# Mutating a minibinder against an ACT domain-containing protein

The target was an ACT domain-containing protein from Eubacteriales.

Target sequence: MRERRTWRCTKTVDASYILVDTEVAPEVFVKVVEAKRLLASGKYKTTNEALARAKISRSAFYKYKNHVYACGELGQERIITLAFVLDDVAGVLSEMLGIMAAHGTNILTINQNISVNNIANMTITLRMNDMDTGLAGLLDSLKAIRGVNRAEILAMN

Starting binder sequence: SRYQALQASAFRSGDKLQIFELVREGDNIHVFVFNADGERLAHYRIDFPERVYANAMWRQGNRLYVALNGVEFVFDLTKKDSRAKSERVRVLQ

Predicted complex (target, then binder):
């Protein structure tokens, strides 16, 4: 039994990462993780304030920020609502579904009202497991579909 | 005869997700059912040449209900391809 499961702490099967107990990890790595947590909290107006609180230099933080992660950070599940403005053309939803599936997302809800002036508005709420490597690519791919005029993040937890 | 998006909804039964798309294409209203990968599972048709100004779509068990301008149509979801009966189930107004 694990709090979140075997698959949440792991970036699945990627041998580029290892798990290190914080008691034996280099102190700078622990500080990087703490600095990330402080920045995510929203309590600090500047990055430098958060880095000072975590007692890590700016240079050390940026050196390691994209290499050192808290357990679960890479596999953190997020709930995202996307808003779309679509042309009234056949096949758009089917193509969007295929792209969302290819990015490993799970759709929770879809809402679309009757189109007005040949423009349809749709919202899709989805669950995404890897935000750091997936969201920008997903949005770019969705925007590339013929008939998708806009795709925006409406909300994210 | 034009294409018009009317409604899209997700329905879940256990871990199985189905997406239902309600659209006009010409004189017909279509319901397409997709799996999560975007593959079409089913296709239902309604002869409805009138302009649609109000619509609803909902599921109860193995039945899919579609209301268009207050007129209700019913489909059996165990069938993968069907057309609405000439007799309407009821008027919703």
């Amino acid at each position: 039994m694990r709090e979140r499961r075997t698959w949440r702490c792991t970036k699945t099967v990627d041998a580029s990462y290892i798990l290190v107990d914080t008691e034996v990890a280099p102190e700078v790595f622990v500080k990087v993780v703490e600095a990330k947590r402080l920045l995510a909290s929203g309590k600090y107006k500047t990055t430098n304030e958060a880095l000072a609180r975590a007692k890590i230099s700016r240079s050390a933080f940026y050196k390691y920020k994209n290499h050192v992660y808290a357990c679960g950070e890479l596999g953190q599940e997020r709930i995202i609502t996307l808003a779309f403005v679509l042309d009234d053309v056949a096949g758009v939803l089917s193509e969007m579904l295929g792209i969302m599936a290819a990015h490993g997302t799970n759709i929770l809800t879809i809402n679309q009202n009757i189109s007005v002036n040949n423009i349809a508005n749709m919202t899709i709420t989805l669950r995404m497991n890897d935000m750091d490597t997936g969201l920008a690519g997903l949005l770019d791919s969705l925007k590339a579909i013929r008939g998708v005029n806009r795709a925006e993040i409406l909300a994210m937890n | 005869s034009r294409y018009q998006a009317l409604q899209a909804s997700a329905f879940r039964s256990g871990d199985k997700l189905q997406i239902f798309e309600l659209v006009r294409e010409g004189d017909n209203i279509h319901v397409f059912v997709f799996n999560a990968d975007g593959e079409r599972l089913a296709h239902y048709r309604i002869d409805f040449p009138e302009r649609v100004y109000a619509n609803a779509m909902w599921r109860q068990g193995n039945r899919l209900y579609v209301a268009l301008n207050g007129v209700e149509f019913v489909f059996d979801l165990t069938k993968k391809d069907s057309r609405a009966k000439s007799e309407r189930v009821r008027v919703l107004q």

Nothing was measured in the lab: every structure was predicted, and every outcome was judged by a computed score.

## Gln4 to His, Ala10 to Ile, Ala36 to Gly

Predicted binding was weaker than for the starting design, which was retained. In the binder's first strand, Ile10 packed against target Thr109 and Ile110, which alanine had only grazed, but His4 lost glutamine's packing on target Ile114. Binder Leu6 also lost its backbone hydrogen bond to Ile114, and binder Tyr3 slipped off target Asp88 and Val89. Gly36, in a loop, remained peripheral. Losses at one end of the strand seemingly outweighed the gain at the other.

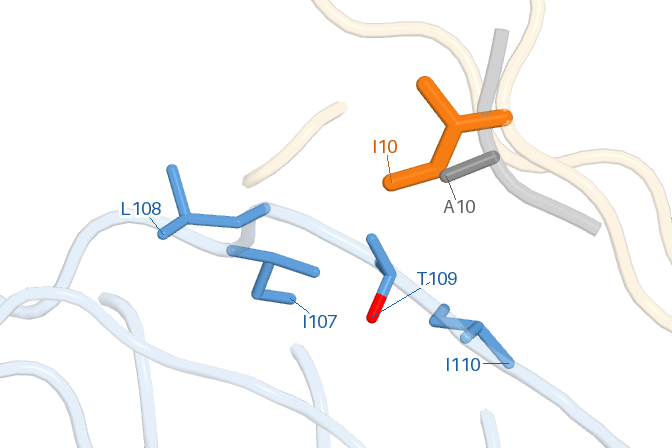
Ala10 to Ile beside target Ile107, Leu108, Thr109 and Ile110, with the old side chain gray, the new one orange and the target blue. Throughout, dashed lines are the polar contacts of just the one model drawn; some don't hold up in repeat predictions, and the text doesn't count them.

## Tyr3 to Met, Gln4 to Glu

The modelled interaction became far weaker, and the variant could not be placed reliably. Binder Tyr3 had covered the target's Asp88–Ala90 loop, while Gln4 had rested on target Ile114. Methionine lacks the broad aromatic face, and glutamate may have been repelled by Asp88.

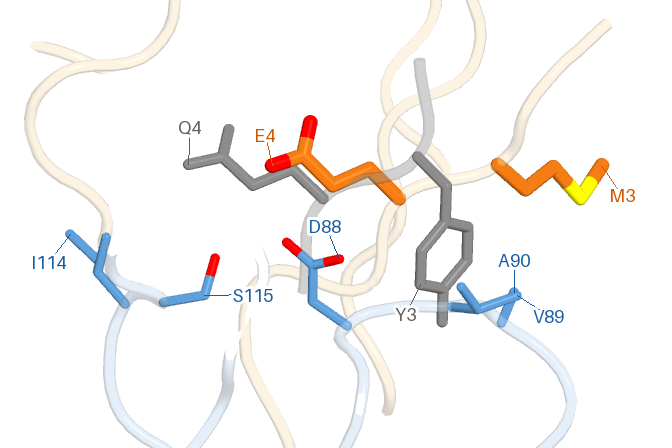
Tyr3 to Met and Gln4 to Glu with target Asp88, Val89, Ala90, Ile114 and Ser115.

## Arg12 to Asn, Glu21 to Asp, Asp37 to Phe

This variant was inferior by the score. The shorter Asn12 lost arginine's hydrogen bond to the backbone of target Ile107, a possible cause. Asp21, in the binder's second strand, still met target Leu93, and loop residue Phe37 gained packing on target Ala101, without a net benefit.

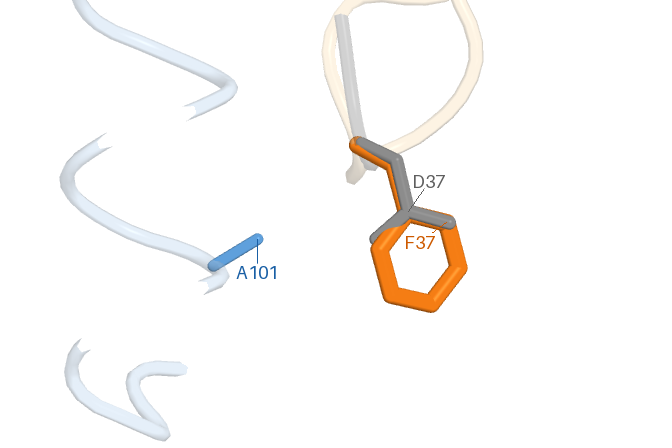
Asp37 to Phe beside target Ala101.

## Gln4 to Ile, Ala5 to Pro, Ile19 to Leu

Predicted affinity decreased sharply, leaving no trustworthy arrangement of the complex. Binder Ala5 had hydrogen-bonded through its backbone to target Asp88 and Ser115. Proline has no amide hydrogen and disrupts strand pairing, making it a natural suspect. However, the mutations also replaced Gln4, against target Ile114, and Ile19, against target Leu97 and Ile110.

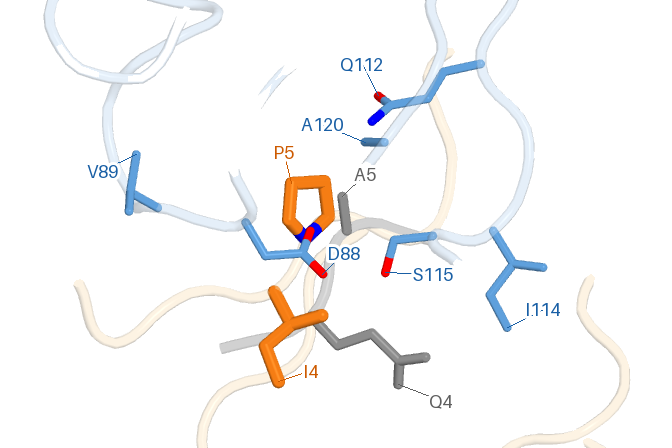
Ala5 to Pro and Gln4 to Ile, overlaid on the earlier pose, near target Asp88, Ile114 and Ser115.

## Ile19 to Ala, Val91 to Glu

Predicted binding was stronger, and this became the best design so far. In the second strand, Ala19 kept isoleucine's contact with target Leu97 but gave up Ile110. Meanwhile, binder Ala8 gained a backbone hydrogen bond with target Gln112, and binder Ala10 settled onto target Thr109 and Ile110. Removing bulk may have let the first strand lie closer. Binder loop position 91 had no lasting target contact before or after, though an indirect contribution remained possible.

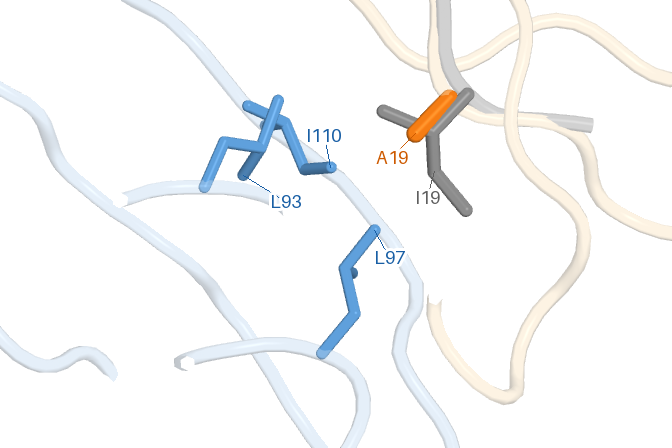
Ile19 to Ala with target Leu93, Leu97 and Ile110.

## Gln4 to Gly, Ala10 to Leu, Glu21 to Tyr

The variant was greatly inferior by the score, and its placement was uncertain. Glycine removed the side chain that had lain against target Ile114 and probably loosened the strand. Leucine and tyrosine may have crowded sites where binder Ala10 already met target Thr109 and Ile110, and binder Glu21 met target Leu93.

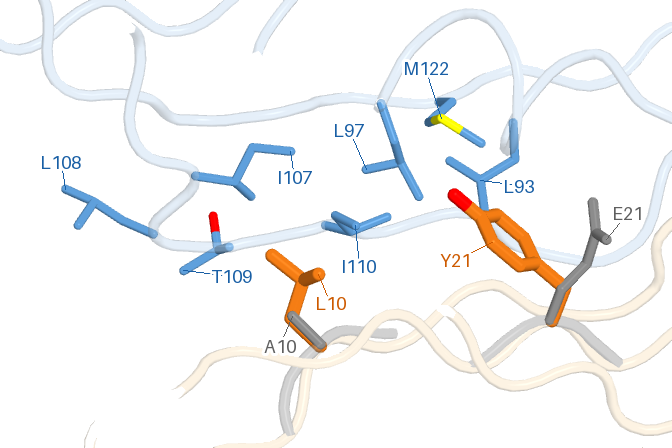
Glu21 to Tyr and Ala10 to Leu, superimposed on the earlier pose, near target Leu93, Leu97, Thr109 and Ile110.

## Ala5 to Arg, Glu21 to Leu

Predicted affinity fell steeply, with no dependable binding position. Arginine might seem a good partner for target Asp88, but binder Ala5 had bonded to Asp88 and Ser115 through its backbone, perhaps leaving little room for a long side chain. Leucine's effect where Glu21 had touched target Leu93 could not be separated.

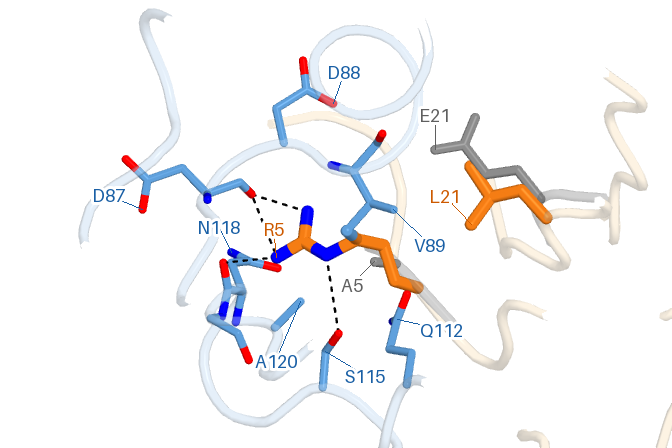
Ala5 to Arg and Glu21 to Leu, with target residues including Asp88, Gln112 and Ser115.

## Gly38 to Met, Asn55 to Tyr

The modelled interaction got much weaker, and the binder's location became unclear. The backbone of binder Gly38 had hydrogen-bonded to Ser94 on the target helix. Methionine could have obstructed that approach or strained the loop, since glycine adopts backbone angles that other residues resist. Asn55, in the binder's fifth strand, had only brushed target Ile114.

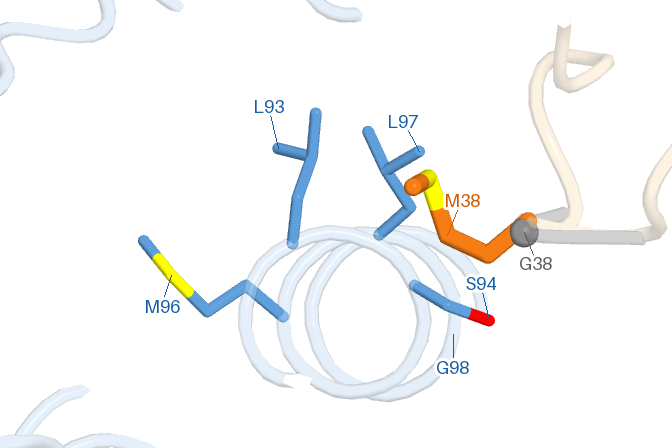
Gly38 to Met, laid over the earlier pose, beside target Leu93, Ser94, Leu97 and Gly98.

## Ala8 to Leu, Ala10 to Trp

Predicted binding was far weaker, and no convincing complex emerged. Both binder alanines had faced the target strand, Ala8 against Gln112 and Ala10 against Thr109 and Ile110. The larger side chains probably held the strands too far apart for backbone pairing.

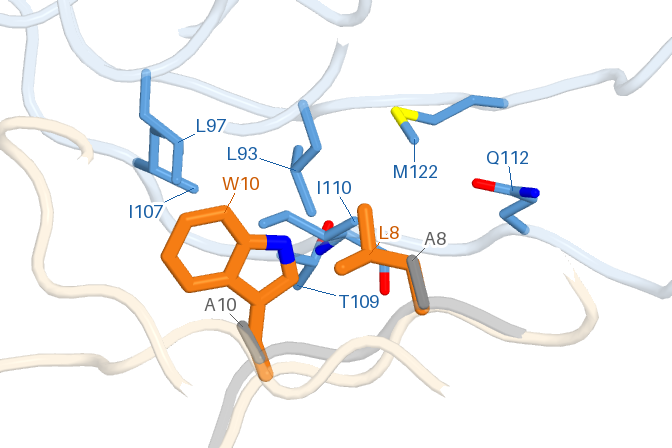
Ala8 to Leu and Ala10 to Trp, overlaid on the earlier pose, near target Thr109, Ile110 and Gln112.

## Phe34 to Tyr, Asn35 to Ser, Asp37 to Gln

Predicted affinity increased, so all three mutations joined the best design so far. Tyr34, in the binder's third strand, kept phenylalanine's packing on target Ser94 and Leu97 and added Leu93. In the following loop, Gln37 packed on target Ala101, which aspartate had scarcely reached, while position 35 still only skimmed target Leu97. Fuller coverage of the helix plausibly helped, as might losing a charge beside its nonpolar face, but no mutation was tested alone.

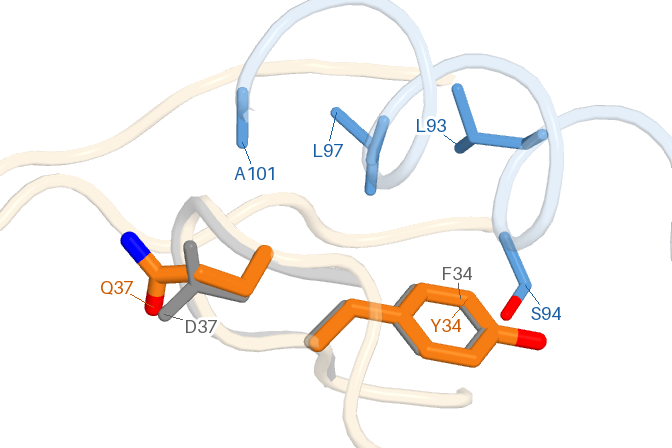
Phe34 to Tyr and Asp37 to Gln against target Leu93, Ser94, Leu97 and Ala101.

## Ser9 to Asn, Ala36 to Val, Glu87 to Ser

Predicted binding was essentially unchanged, and the mutations were not kept. Binder Asn9 added a glancing contact with target Asn111, and Val36 added one with target Ile107. Binder loop position 87 had no stable contact either way.

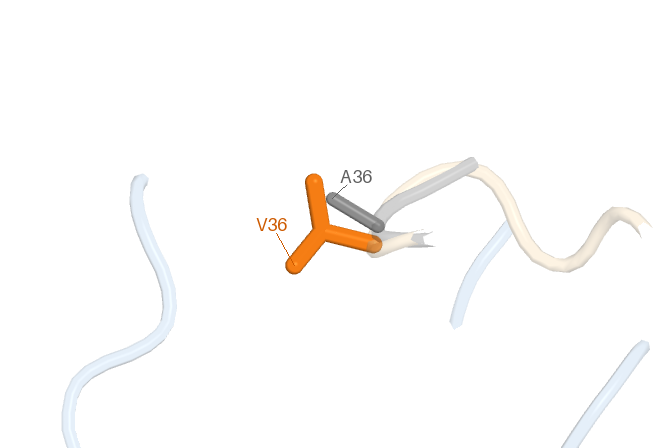
Ala36 to Val, with no target residue near enough to draw.

## Ser9 to Asn, Ala54 to Ser

By the score, this variant was about level with the best design so far, which stayed in place. Asn9 again only brushed target Ile110 and Asn111, and binder loop position 54 remained without a lasting contact. Both sites appeared tolerant of these modest changes.

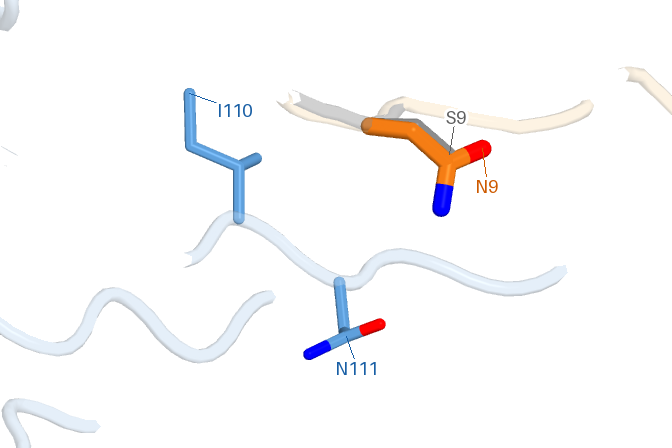
Ser9 to Asn beside target Ile110 and Asn111.

## Gln4 to Arg, Val52 to Ala

The modelled interaction weakened greatly. Binder Arg4 formed a hydrogen bond to target Asn118 but abandoned glutamine's packing on target Ile114. Shortening binder loop residue Val52 removed another, faint contact with Ile114. The new polar bond apparently could not make up for uncovering that hydrophobic side chain.

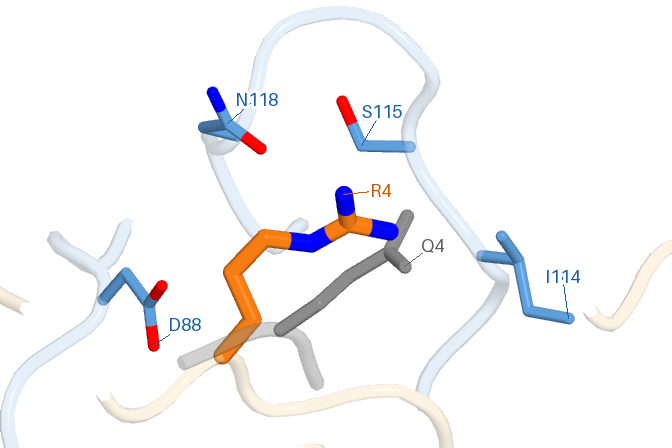
Gln4 to Arg with target Asp88, Ile114, Ser115 and Asn118.

## Ala5 to Leu, Glu21 to Arg

Predicted affinity dropped heavily, and the complex could not be modelled with confidence. Leucine may have crowded binder position 5, whose backbone had bonded to target Asp88 and Ser115. Arginine also reversed the charge of the binder residue beside target Leu93, so the cause remained ambiguous.

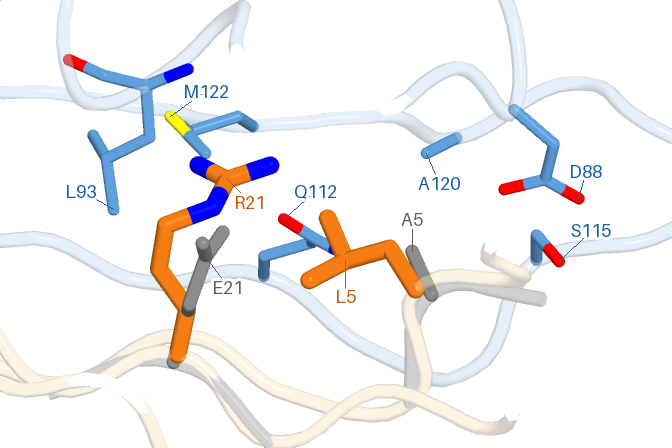
Ala5 to Leu and Glu21 to Arg, superimposed on the earlier pose, near target Asp88, Leu93 and Ser115.

## Tyr3 to Gln, Gln7 to Met

This variant was markedly inferior by the score. Binder Gln3 exchanged tyrosine's packing on the target's Asp88–Ala90 loop for a backbone hydrogen bond with Ala90, while Met7 remained marginal near target Gln112. Binder Arg2 and Gln4 gained a salt bridge and a hydrogen bond, respectively, with Asp88. However, Gln4 left target Ile114, and binder Ala5 lost its backbone bonds to Asp88 and target Ser115. The aromatic ring may have held this end of the strand in position.

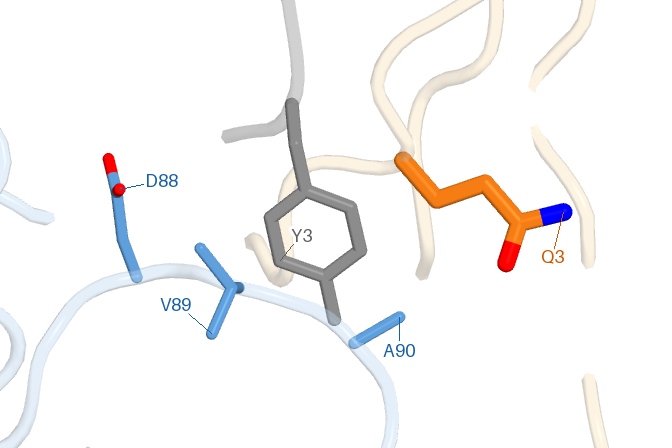
Tyr3 to Gln beside target Asp88, Val89 and Ala90.

## Arg12 to Gly, Ala19 to Ser

Predicted binding became much weaker. Binder Arg12, by now only grazing target Ile107 and Leu108, lost even that contact as glycine. Ser19 still met target Leu97, but binder Ala10 lost its packing on target Thr109. These small shifts did not explain so large a drop, although a more flexible strand or a hydroxyl against leucine might have contributed.

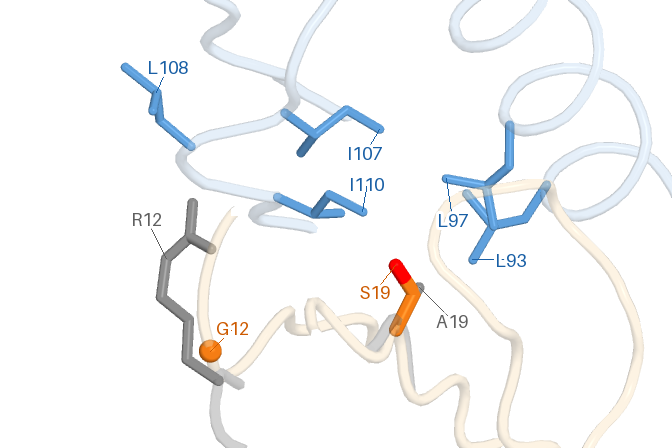
Ala19 to Ser and Arg12 to Gly with target Leu93, Leu97, Ile107, Leu108 and Ile110.

## The final design

The best design overall carried Ile19 to Ala, Phe34 to Tyr, Asn35 to Ser, Asp37 to Gln and Val91 to Glu. Its predicted binding was far stronger than the starting design's, with a confidently modelled interface.

Final sequence: SRYQALQASAFRSGDKLQAFELVREGDNIHVFVYSAQGERLAHYRIDFPERVYANAMWRQGNRLYVALNGVEFVFDLTKKDSRAKSERVRELQ

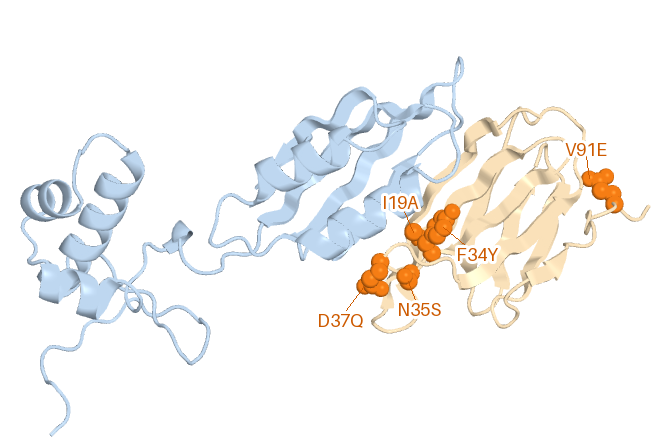
The final complex, with the target pale blue, the binder pale orange and side chains that differ from the start as orange spheres.

## What this target wants from a binder

The predictions favor a binder strand that pairs its backbone with target Gln112, Ile114 and Ser115. Along it, they favor small alanines at positions 5, 8 and 10, aromatic Tyr3 over the target's Asp88–Ala90 loop, and Gln4 and Leu6 against Ile114. Beside it, binder Leu17 supplies hydrophobic packing on target Ile107.

Against the target helix, they favor small, nonpolar Ala19 at Leu97, Glu21 at Leu93, aromatic Tyr34 across Leu93, Ser94 and Leu97, neutral Gln37 at Ala101, and Gly38 with its backbone bonded to Ser94.

They disfavor bulk or proline at the strand's alanines, replacing Gly38 or Arg12, and trading established packing for new polar contacts. Because every variant combined mutations, these single-position preferences remain inferences.